Client: The target is a phage tail assembly protein from Rhodomicrobium: MAAPAKETIYKLLVPVTFEGSERTEIKLRRVKARDIRDLEREDAGSAQTFFLISRLSGWPPEGVEEMDAADIEGVATIIEGFIGKKRPRR

My starting antibody Fv is: VH: QVQLQESGPGLVKPSQTLSLTCTVSGYSDDSIYFWNWIRQHPGKGLEWIGYISTILMRFYNPSLKSRVTISRDTSKNQFSLKLSSVTAADTAVYYCARSEEESAYWGQGTLVTVSS VL: DVVMTQSPLSLPVTLGQPASISCRSSQSLLDSNGKDRLEWFQQRPGQSPRLLIYGASNRASGVPDRFSGSGSGTDFTLKISRVEAEDVGVYYCYQKGYAYSTFGQGTKLEIK

In silico complex, binder last:
Amino acid sequence: MAAPAKETIYKLLVPVTFEGSERTEIKLRRVKARDIRDLEREDAGSAQTFFLISRLSGWPPEGVEEMDAADIEGVATIIEGFIGKKRPRR
Amino acid sequence: QVQLQESGPGLVKPSQTLSLTCTVSGYSDDSIYFWNWIRQHPGKGLEWIGYISTILMRFYNPSLKSRVTISRDTSKNQFSLKLSSVTAADTAVYYCARSEEESAYWGQGTLVTVSS
Amino acid sequence: DVVMTQSPLSLPVTLGQPASISCRSSQSLLDSNGKDRLEWFQQRPGQSPRLLIYGASNRASGVPDRFSGSGSGTDFTLKISRVEAEDVGVYYCYQKGYAYSTFGQGTKLEIK
Repeated sequence: MAAPAKETIYKLLVPVTFEGSERTEIKLRRVKARDIRDLEREDAGSAQTFFLISRLSGWPPEGVEEMDAADIEGVATIIEGFIGKKRPRR
Repeated sequence: QVQLQESGPGLVKPSQTLSLTCTVSGYSDDSIYFWNWIRQHPGKGLEWIGYISTILMRFYNPSLKSRVTISRDTSKNQFSLKLSSVTAADTAVYYCARSEEESAYWGQGTLVTVSS
Repeated sequence: DVVMTQSPLSLPVTLGQPASISCRSSQSLLDSNGKDRLEWFQQRPGQSPRLLIYGASNRASGVPDRFSGSGSGTDFTLKISRVEAEDVGVYYCYQKGYAYSTFGQGTKLEIK
């Protein structure tokens, strides 16, 4: 497997407008230890997902809160994959 | 082999906090994992309680959410369940399980009885 | 809330005969990648549950080929082509949501 990209671009199913600009994609940096540390202060469930998406994308919370539910799930899946590595199976 | 083992008190008094630990042993890699707690009331089916992910994302069953805390201690290869304000209705066999896309590993389960 | 409804809840079967278990979800389990977030588990008497099928139709490692899963979206089926004595137990469908997971009620398979 090639080295992970420093940033991942996710194309939104449903564009989001905030700060007067329409966004059709969201760019995510990889998760750092400080992000995980700070995540512990968030309530379980949606709050921690919104926190992490905002932190990794640089989007303000109001932008993240306007995302389509399918896009939230898609982005969250990508974020969990930032930890994932290939399994040693052979 | 990856093995999961539940541990904690088998008897808890009403209104107290049920506290269980799952110890993970054997070979493990850095793949995406979800560490689950599941319970099964006597003679009943399985009920998902919640999970904690590799990056410590936590999601709980909405019916239990206000009473559940799941945490993970990576330095000890452990994750834990706390269920507050228990009643007799919380009497069940409690399982820990690590889930992945194509596989799942379950502990053998531990009975927790809530009784005066 | 995603409700998982299994039928039948009790399934007596003659050894060597086929068995079929239905699972219906209240919402589509198809994700944005076209994969169904549906699993089947087997729980033999006195044992922990065991994963049989993932992604609605893929057998987990070590699961005999007499077990098969089918369906997509909201309607799913687990089939055992020829029931053996070791297949006695309770079978659960399970929706594996990112934020919320749900088991069906279980189907108790017995040899009659």

Consultant: All structures and binding outcomes here are predictions, with no measurements behind them.

Client: Numbering each chain sequentially, heavy T54 in CDR-H2 rests against target I83. Does T54→G improve predicted affinity?

Consultant: Yes, it does. Glycine only brushes target E80 and I83, so its small size or flexibility probably helps the loop settle. This design becomes the reference.

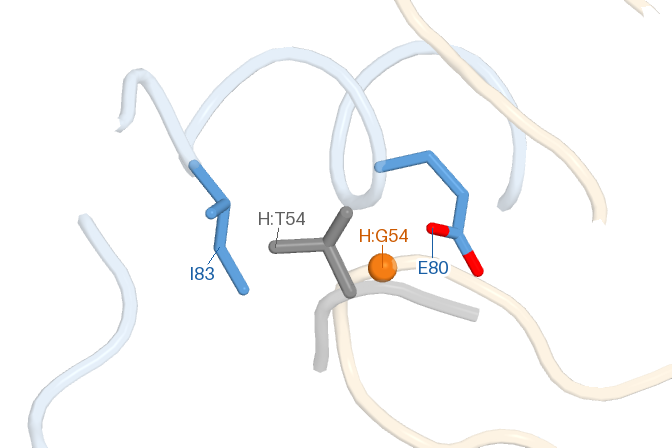
Heavy T54→G near target E80 and I83, with the old side chain gray, the new orange and target residues blue. Dashes in these pictures mark polar contacts in a single prediction; a bond that most other predictions lack is treated as absent in the text.

Client: Heavy I32 in CDR-H1 lies against target E80 and G81. Does I32→K outperform the reference?

Consultant: No, it is predicted to underperform badly, with no reliable pose. Despite the nearby glutamate, this spot may need hydrophobic packing more than positive charge.

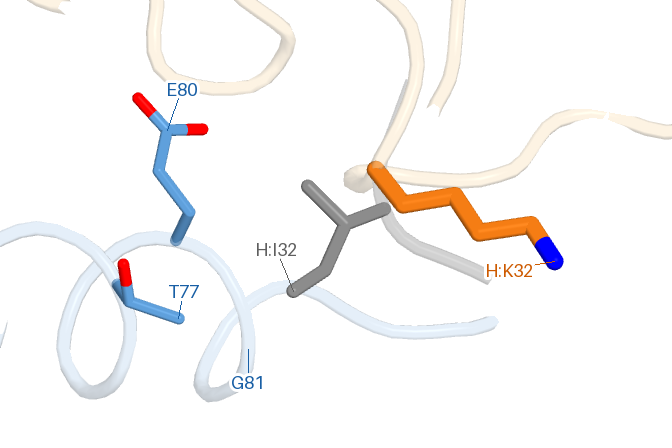
Heavy I32→K near target T77, E80 and G81.

Client: Heavy F59 contacts target G45, and light R37 forms a salt bridge with target E73. Is heavy F59→Y/light R37→T a poorer binder?

Consultant: Yes, far poorer in the prediction, and its placement is uncertain. Losing the salt bridge is a plausible cause, though the substitutions aren't separated.

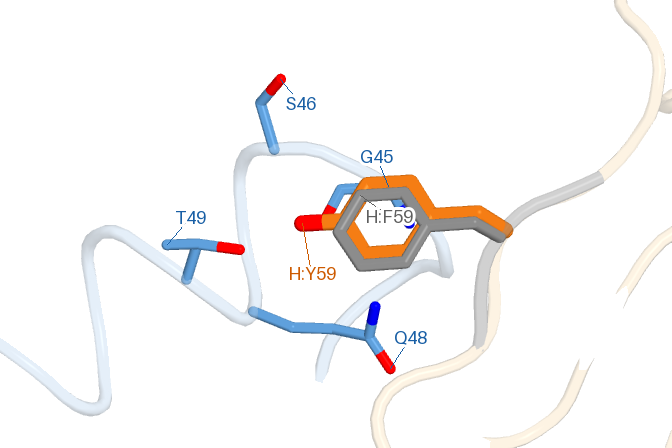
Heavy F59→Y, overlaid on the earlier pose, near target G45, S46, Q48 and T49.

Client: Heavy F34 grazes target E80. Heavy R58 hydrogen-bonds to target Q48 and the backbone of L39, E42 and G45. Would ordering F34→L/R58→Q give me a better binder?

Consultant: No, expect a much worse one, with no dependable pose. Shorter, neutral glutamine probably cannot reproduce arginine's network, although L34 may contribute.

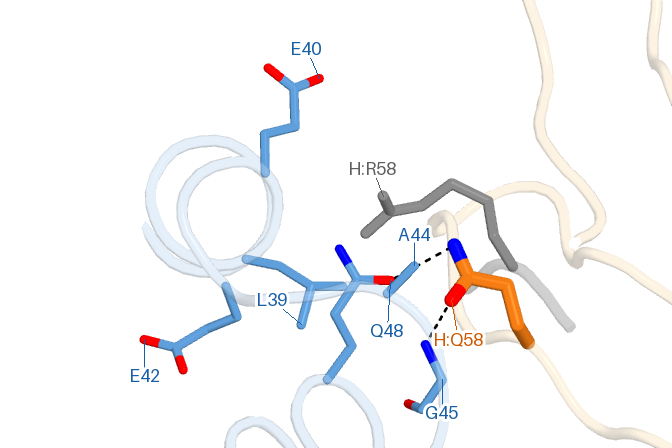
Heavy R58→Q near target L39, E42, G45 and Q48.

Client: Light Y98 in CDR-L3 leans on target E73 and A76. Does heavy R58→K/light Y98→N give better affinity?

Consultant: No, predicted affinity is far poorer. Lysine keeps the main-chain bonds to target G45 and Q48 but loses those to L39 and E42, while asparagine scarcely reaches E73. Charge alone apparently cannot replace arginine's branched hydrogen-bond donor, but the lost ring could also be responsible.

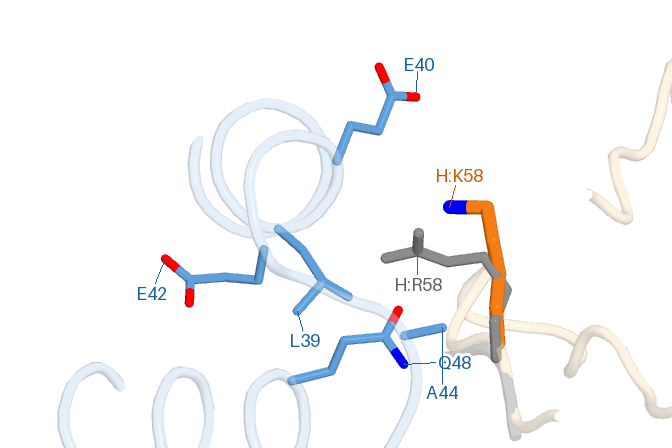
Heavy R58→K near target L39, E42, A44 and Q48.

Client: Does light Y98→H alone, at that same E73 and A76 contact, outperform the reference?

Consultant: No, it is computed to fall far short, without a trustworthy pose. Histidine's smaller, more polar ring probably covers this target helix less well.

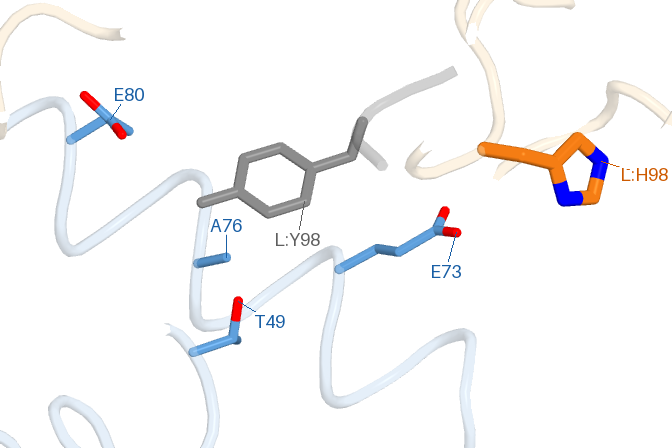
Light Y98→H, overlaid on the earlier pose, near target T49, E73, A76 and E80.

Client: Heavy L56 touches target I36 and E40, and light S32 in CDR-L1 touches target L13. Is heavy L56→G/light S32→P a poorer binder?

Consultant: No, it is predicted to be far better. Proline contacts target L13 and A70, while glycine only skims L39 and Q48. Heavy I55 gains target V31, and heavy M57 gains L39. Removing leucine may let its neighbours seat deeper, and proline may stiffen its loop, but neither earns sole credit. Both enter the reference.

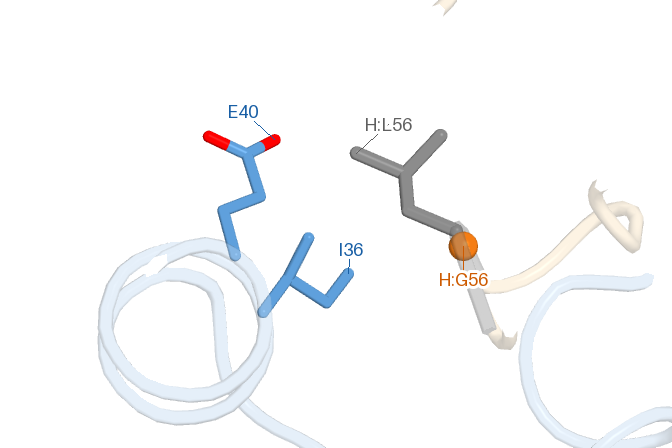
Heavy L56→G near target I36 and E40.

Client: Heavy M57 nestles among target L39, Q48, T49 and L52, with heavy F59 still against G45. Would ordering M57→L/F59→Y give me a better binder?

Consultant: Yes, a better one is predicted. Leucine keeps methionine's partners. Tyrosine adds target S46 and a hydrogen bond to T49, though light Y98 loses its packing there. The hydroxyl or the less flexible leucine could explain the gain, and both carry forward. Tyrosine's success here also points to light R37→T as the earlier problem.

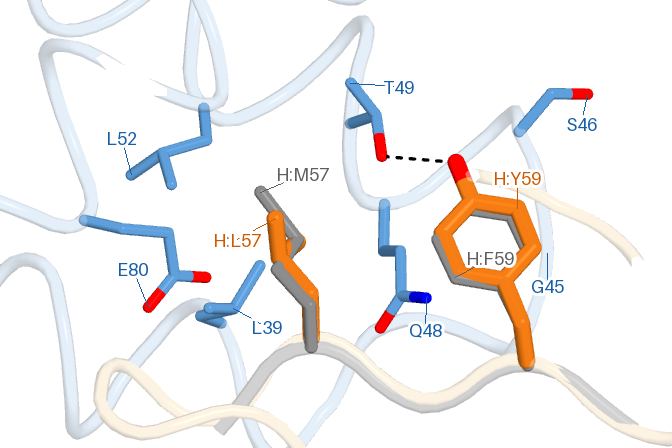
Heavy M57→L/F59→Y near target L39, S46, Q48, T49 and L52.

Client: Heavy I55 contacts target V31, L52, I79, E80 and I83, while heavy E101 in CDR-H3 has no lasting contact. Does I55→Y/E101→H improve affinity?

Consultant: No, computed affinity is much poorer. Tyrosine reaches target I36 and F82 but leaves L52, I79 and E80, and histidine makes no stable contact. The binder shifts, breaking heavy S53's hydrogen bond to target E80. The ring is probably too bulky, though H101 could matter indirectly.

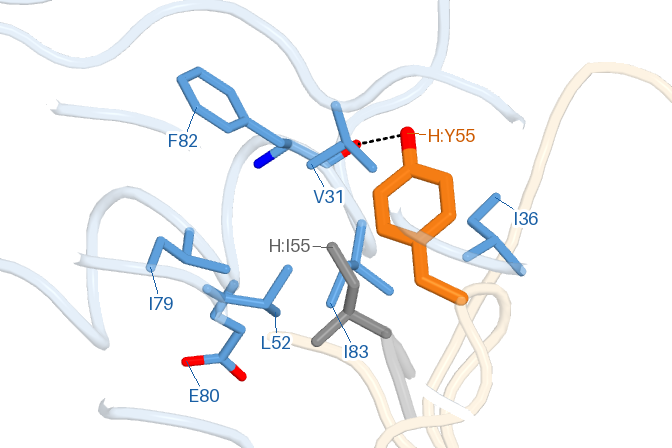
Heavy I55→Y near target V31, I36, L52, I79 and F82.

Client: Light N33 has no persistent target contact. Does N33→D outperform the reference?

Consultant: No, it is predicted to underperform by a wide margin. Aspartate makes no persistent contact either, so the contacts don't explain this.

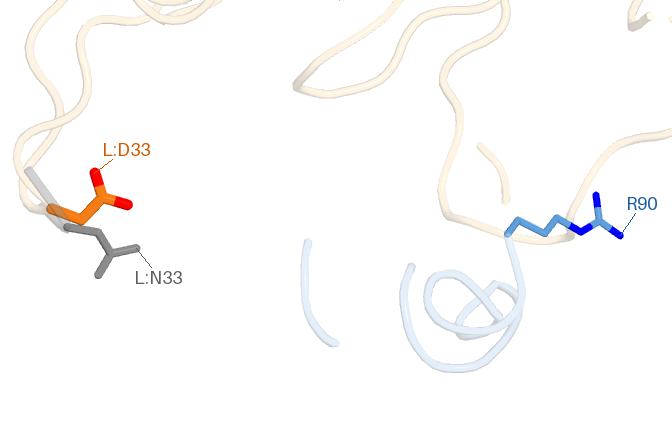
Light N33→D with target R90.

Client: Heavy Y33 grazes target I83, and heavy Y59 engages target G45, S46 and T49. Is Y33→K/Y59→I a poorer binder?

Consultant: Yes, much poorer as modelled, with no clear pose. Isoleucine lacks the ring and hydroxyl that seem to suit position 59, but the added lysine may share the blame.

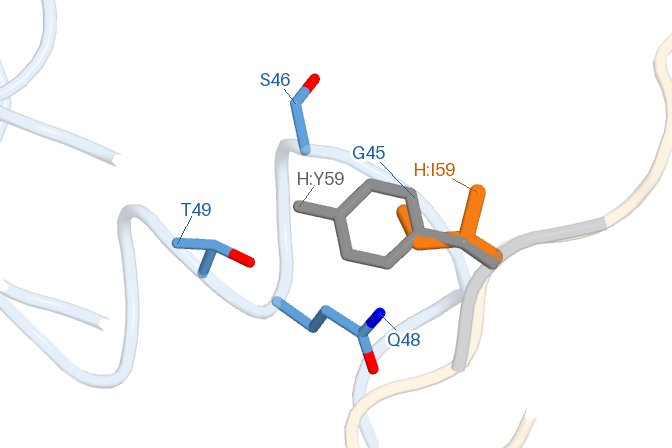
Heavy Y59→I, overlaid on the earlier pose, near target G45, S46 and T49.

Client: Heavy G54's backbone now hydrogen-bonds to target E80, and heavy L57 sits among target L39, Q48, T49 and L52. Would ordering G54→R/L57→P give me a better binder?

Consultant: No, a far worse one is expected. Arginine bonds to target I83's backbone, but heavy 54 and 55 lose their bonds to E80. Proline gives up target T49, and heavy R58 loses its bond to L39. Either substitution could distort the loop.

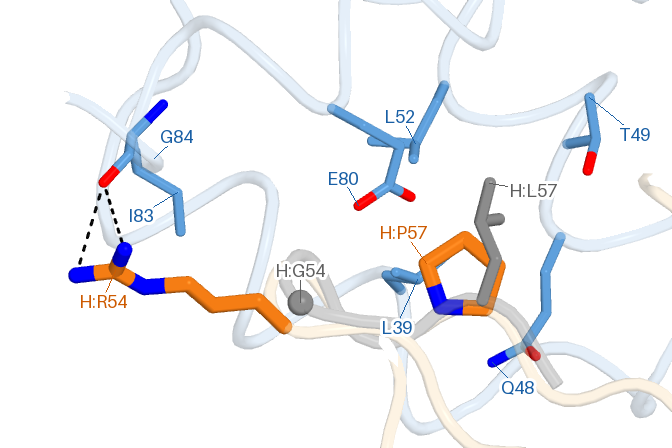
Heavy G54→R/L57→P near target L39, T49, L52, E80 and I83.

Client: Light N33 remains unengaged, while light Y98 hydrogen-bonds to target T49 and contacts E73 and A76. Does N33→D/Y98→D improve affinity?

Consultant: No, predicted affinity drops sharply. The pose moves, and D98 sits beside the likewise negative target E73, without T49 or A76. Repulsion is plausible, but N33→D is already damaging alone.

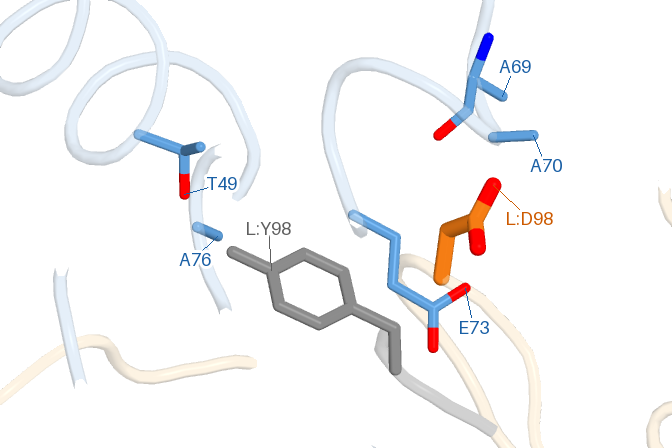
Light Y98→D near target T49, E73 and A76.

Client: Heavy S53 hydrogen-bonds to target E80, and light P32 rests on target L13 and A70. Does heavy S53→N/light P32→F outperform the reference?

Consultant: No, it lags far behind in the prediction. The binder shifts, placing phenylalanine against target Y10, G74 and T77, and heavy 53 and 54 lose their E80 bonds. Either larger side chain may force that move.

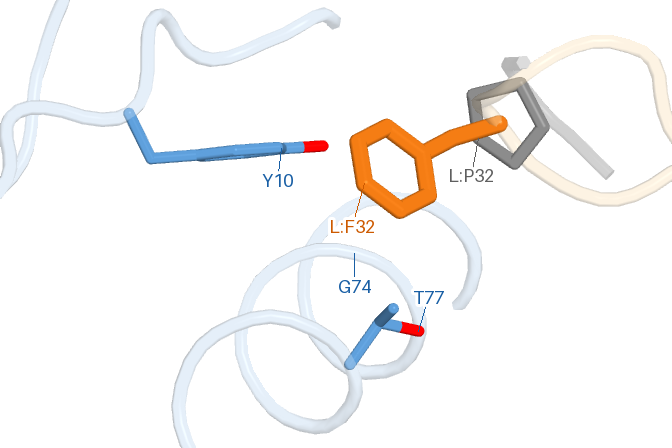
Light P32→F, with the old binder overlaid on the new pose, near target Y10, G74 and T77.

Client: Heavy I55 still spans target V31, L52, I79, E80 and I83. Is I55→V a poorer binder?

Consultant: No, it is predicted to be about equivalent. Valine loses V31 and L52 but keeps the rest, including the backbone bond to E80, suggesting those retained contacts matter most. The reference keeps isoleucine.

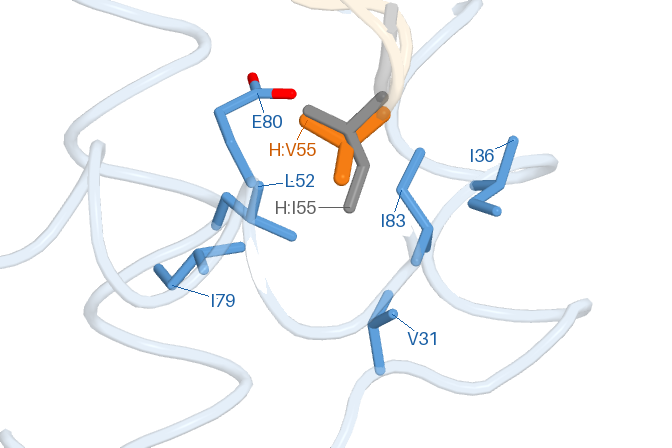
Heavy I55→V near target V31, L52, I79, E80 and I83.

Client: Heavy G54 bonds to target E80, and heavy Y59 to target T49. Would ordering G54→R/Y59→S give me a better binder?

Consultant: No, expect a much worse one. Serine has no stable contact. Arginine again bonds to target I83's backbone, while heavy I55 loses V31, I79 and its E80 bond. That recurring loss at E80 suggests arginine displaces the loop, though the missing tyrosine may also cost.

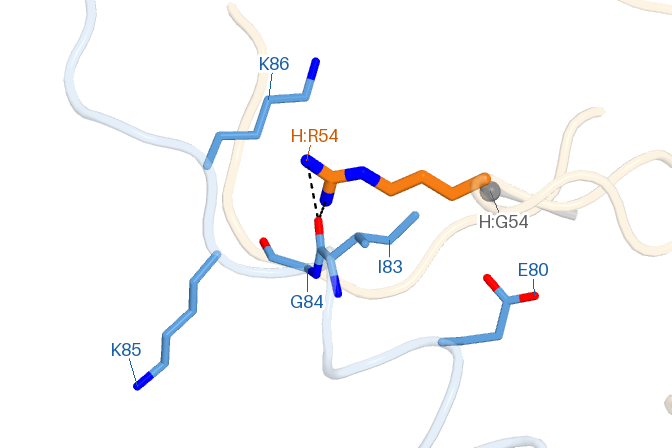
Heavy G54→R near target E80, I83 and G84.

Client: Which design is best overall?

Consultant: Heavy T54→G/L56→G/M57→L/F59→Y with light S32→P, which has a confident modelled interface and is predicted to bind far better than the start: VH: QVQLQESGPGLVKPSQTLSLTCTVSGYSDDSIYFWNWIRQHPGKGLEWIGYISGIGLRYYNPSLKSRVTISRDTSKNQFSLKLSSVTAADTAVYYCARSEEESAYWGQGTLVTVSS VL: DVVMTQSPLSLPVTLGQPASISCRSSQSLLDPNGKDRLEWFQQRPGQSPRLLIYGASNRASGVPDRFSGSGSGTDFTLKISRVEAEDVGVYYCYQKGYAYSTFGQGTKLEIK

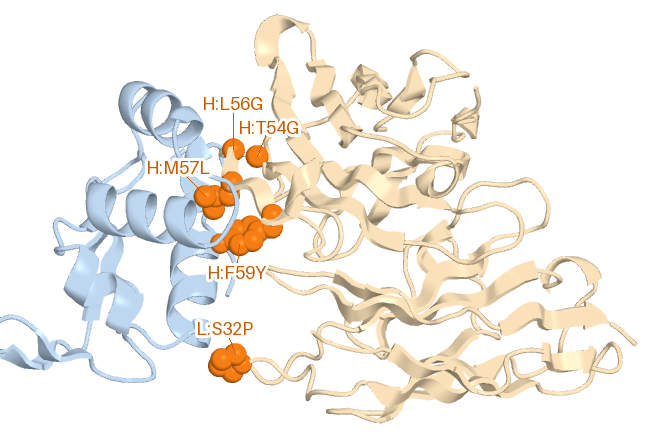
The final complex, target pale blue and binder pale orange, with changed side chains as orange spheres.

Client: What does this target want from a binder?

Consultant: The predictions favor an interface led by CDR-H2. Heavy S53 and the backbones of G54 and I55 hydrogen-bond to target E80, beside heavy I32's packing. Heavy 55 suits isoleucine or valine against target I79 and I83, and heavy L57 fits by L39 and L52. Heavy R58 binds the backbone around target L39 to G45, and heavy Y59 reaches T49. The light chain adds P32 against target L13 and A70, R37 paired with E73, and Y98 across T49, E73 and A76.

They favor glycine at heavy 54 and 56, and argue against lysine at heavy 32, aspartate at light 33 and histidine at light 98. Bulk at heavy 53 to 55 and replacing heavy R58 or light R37 also look risky, though that evidence comes from paired substitutions.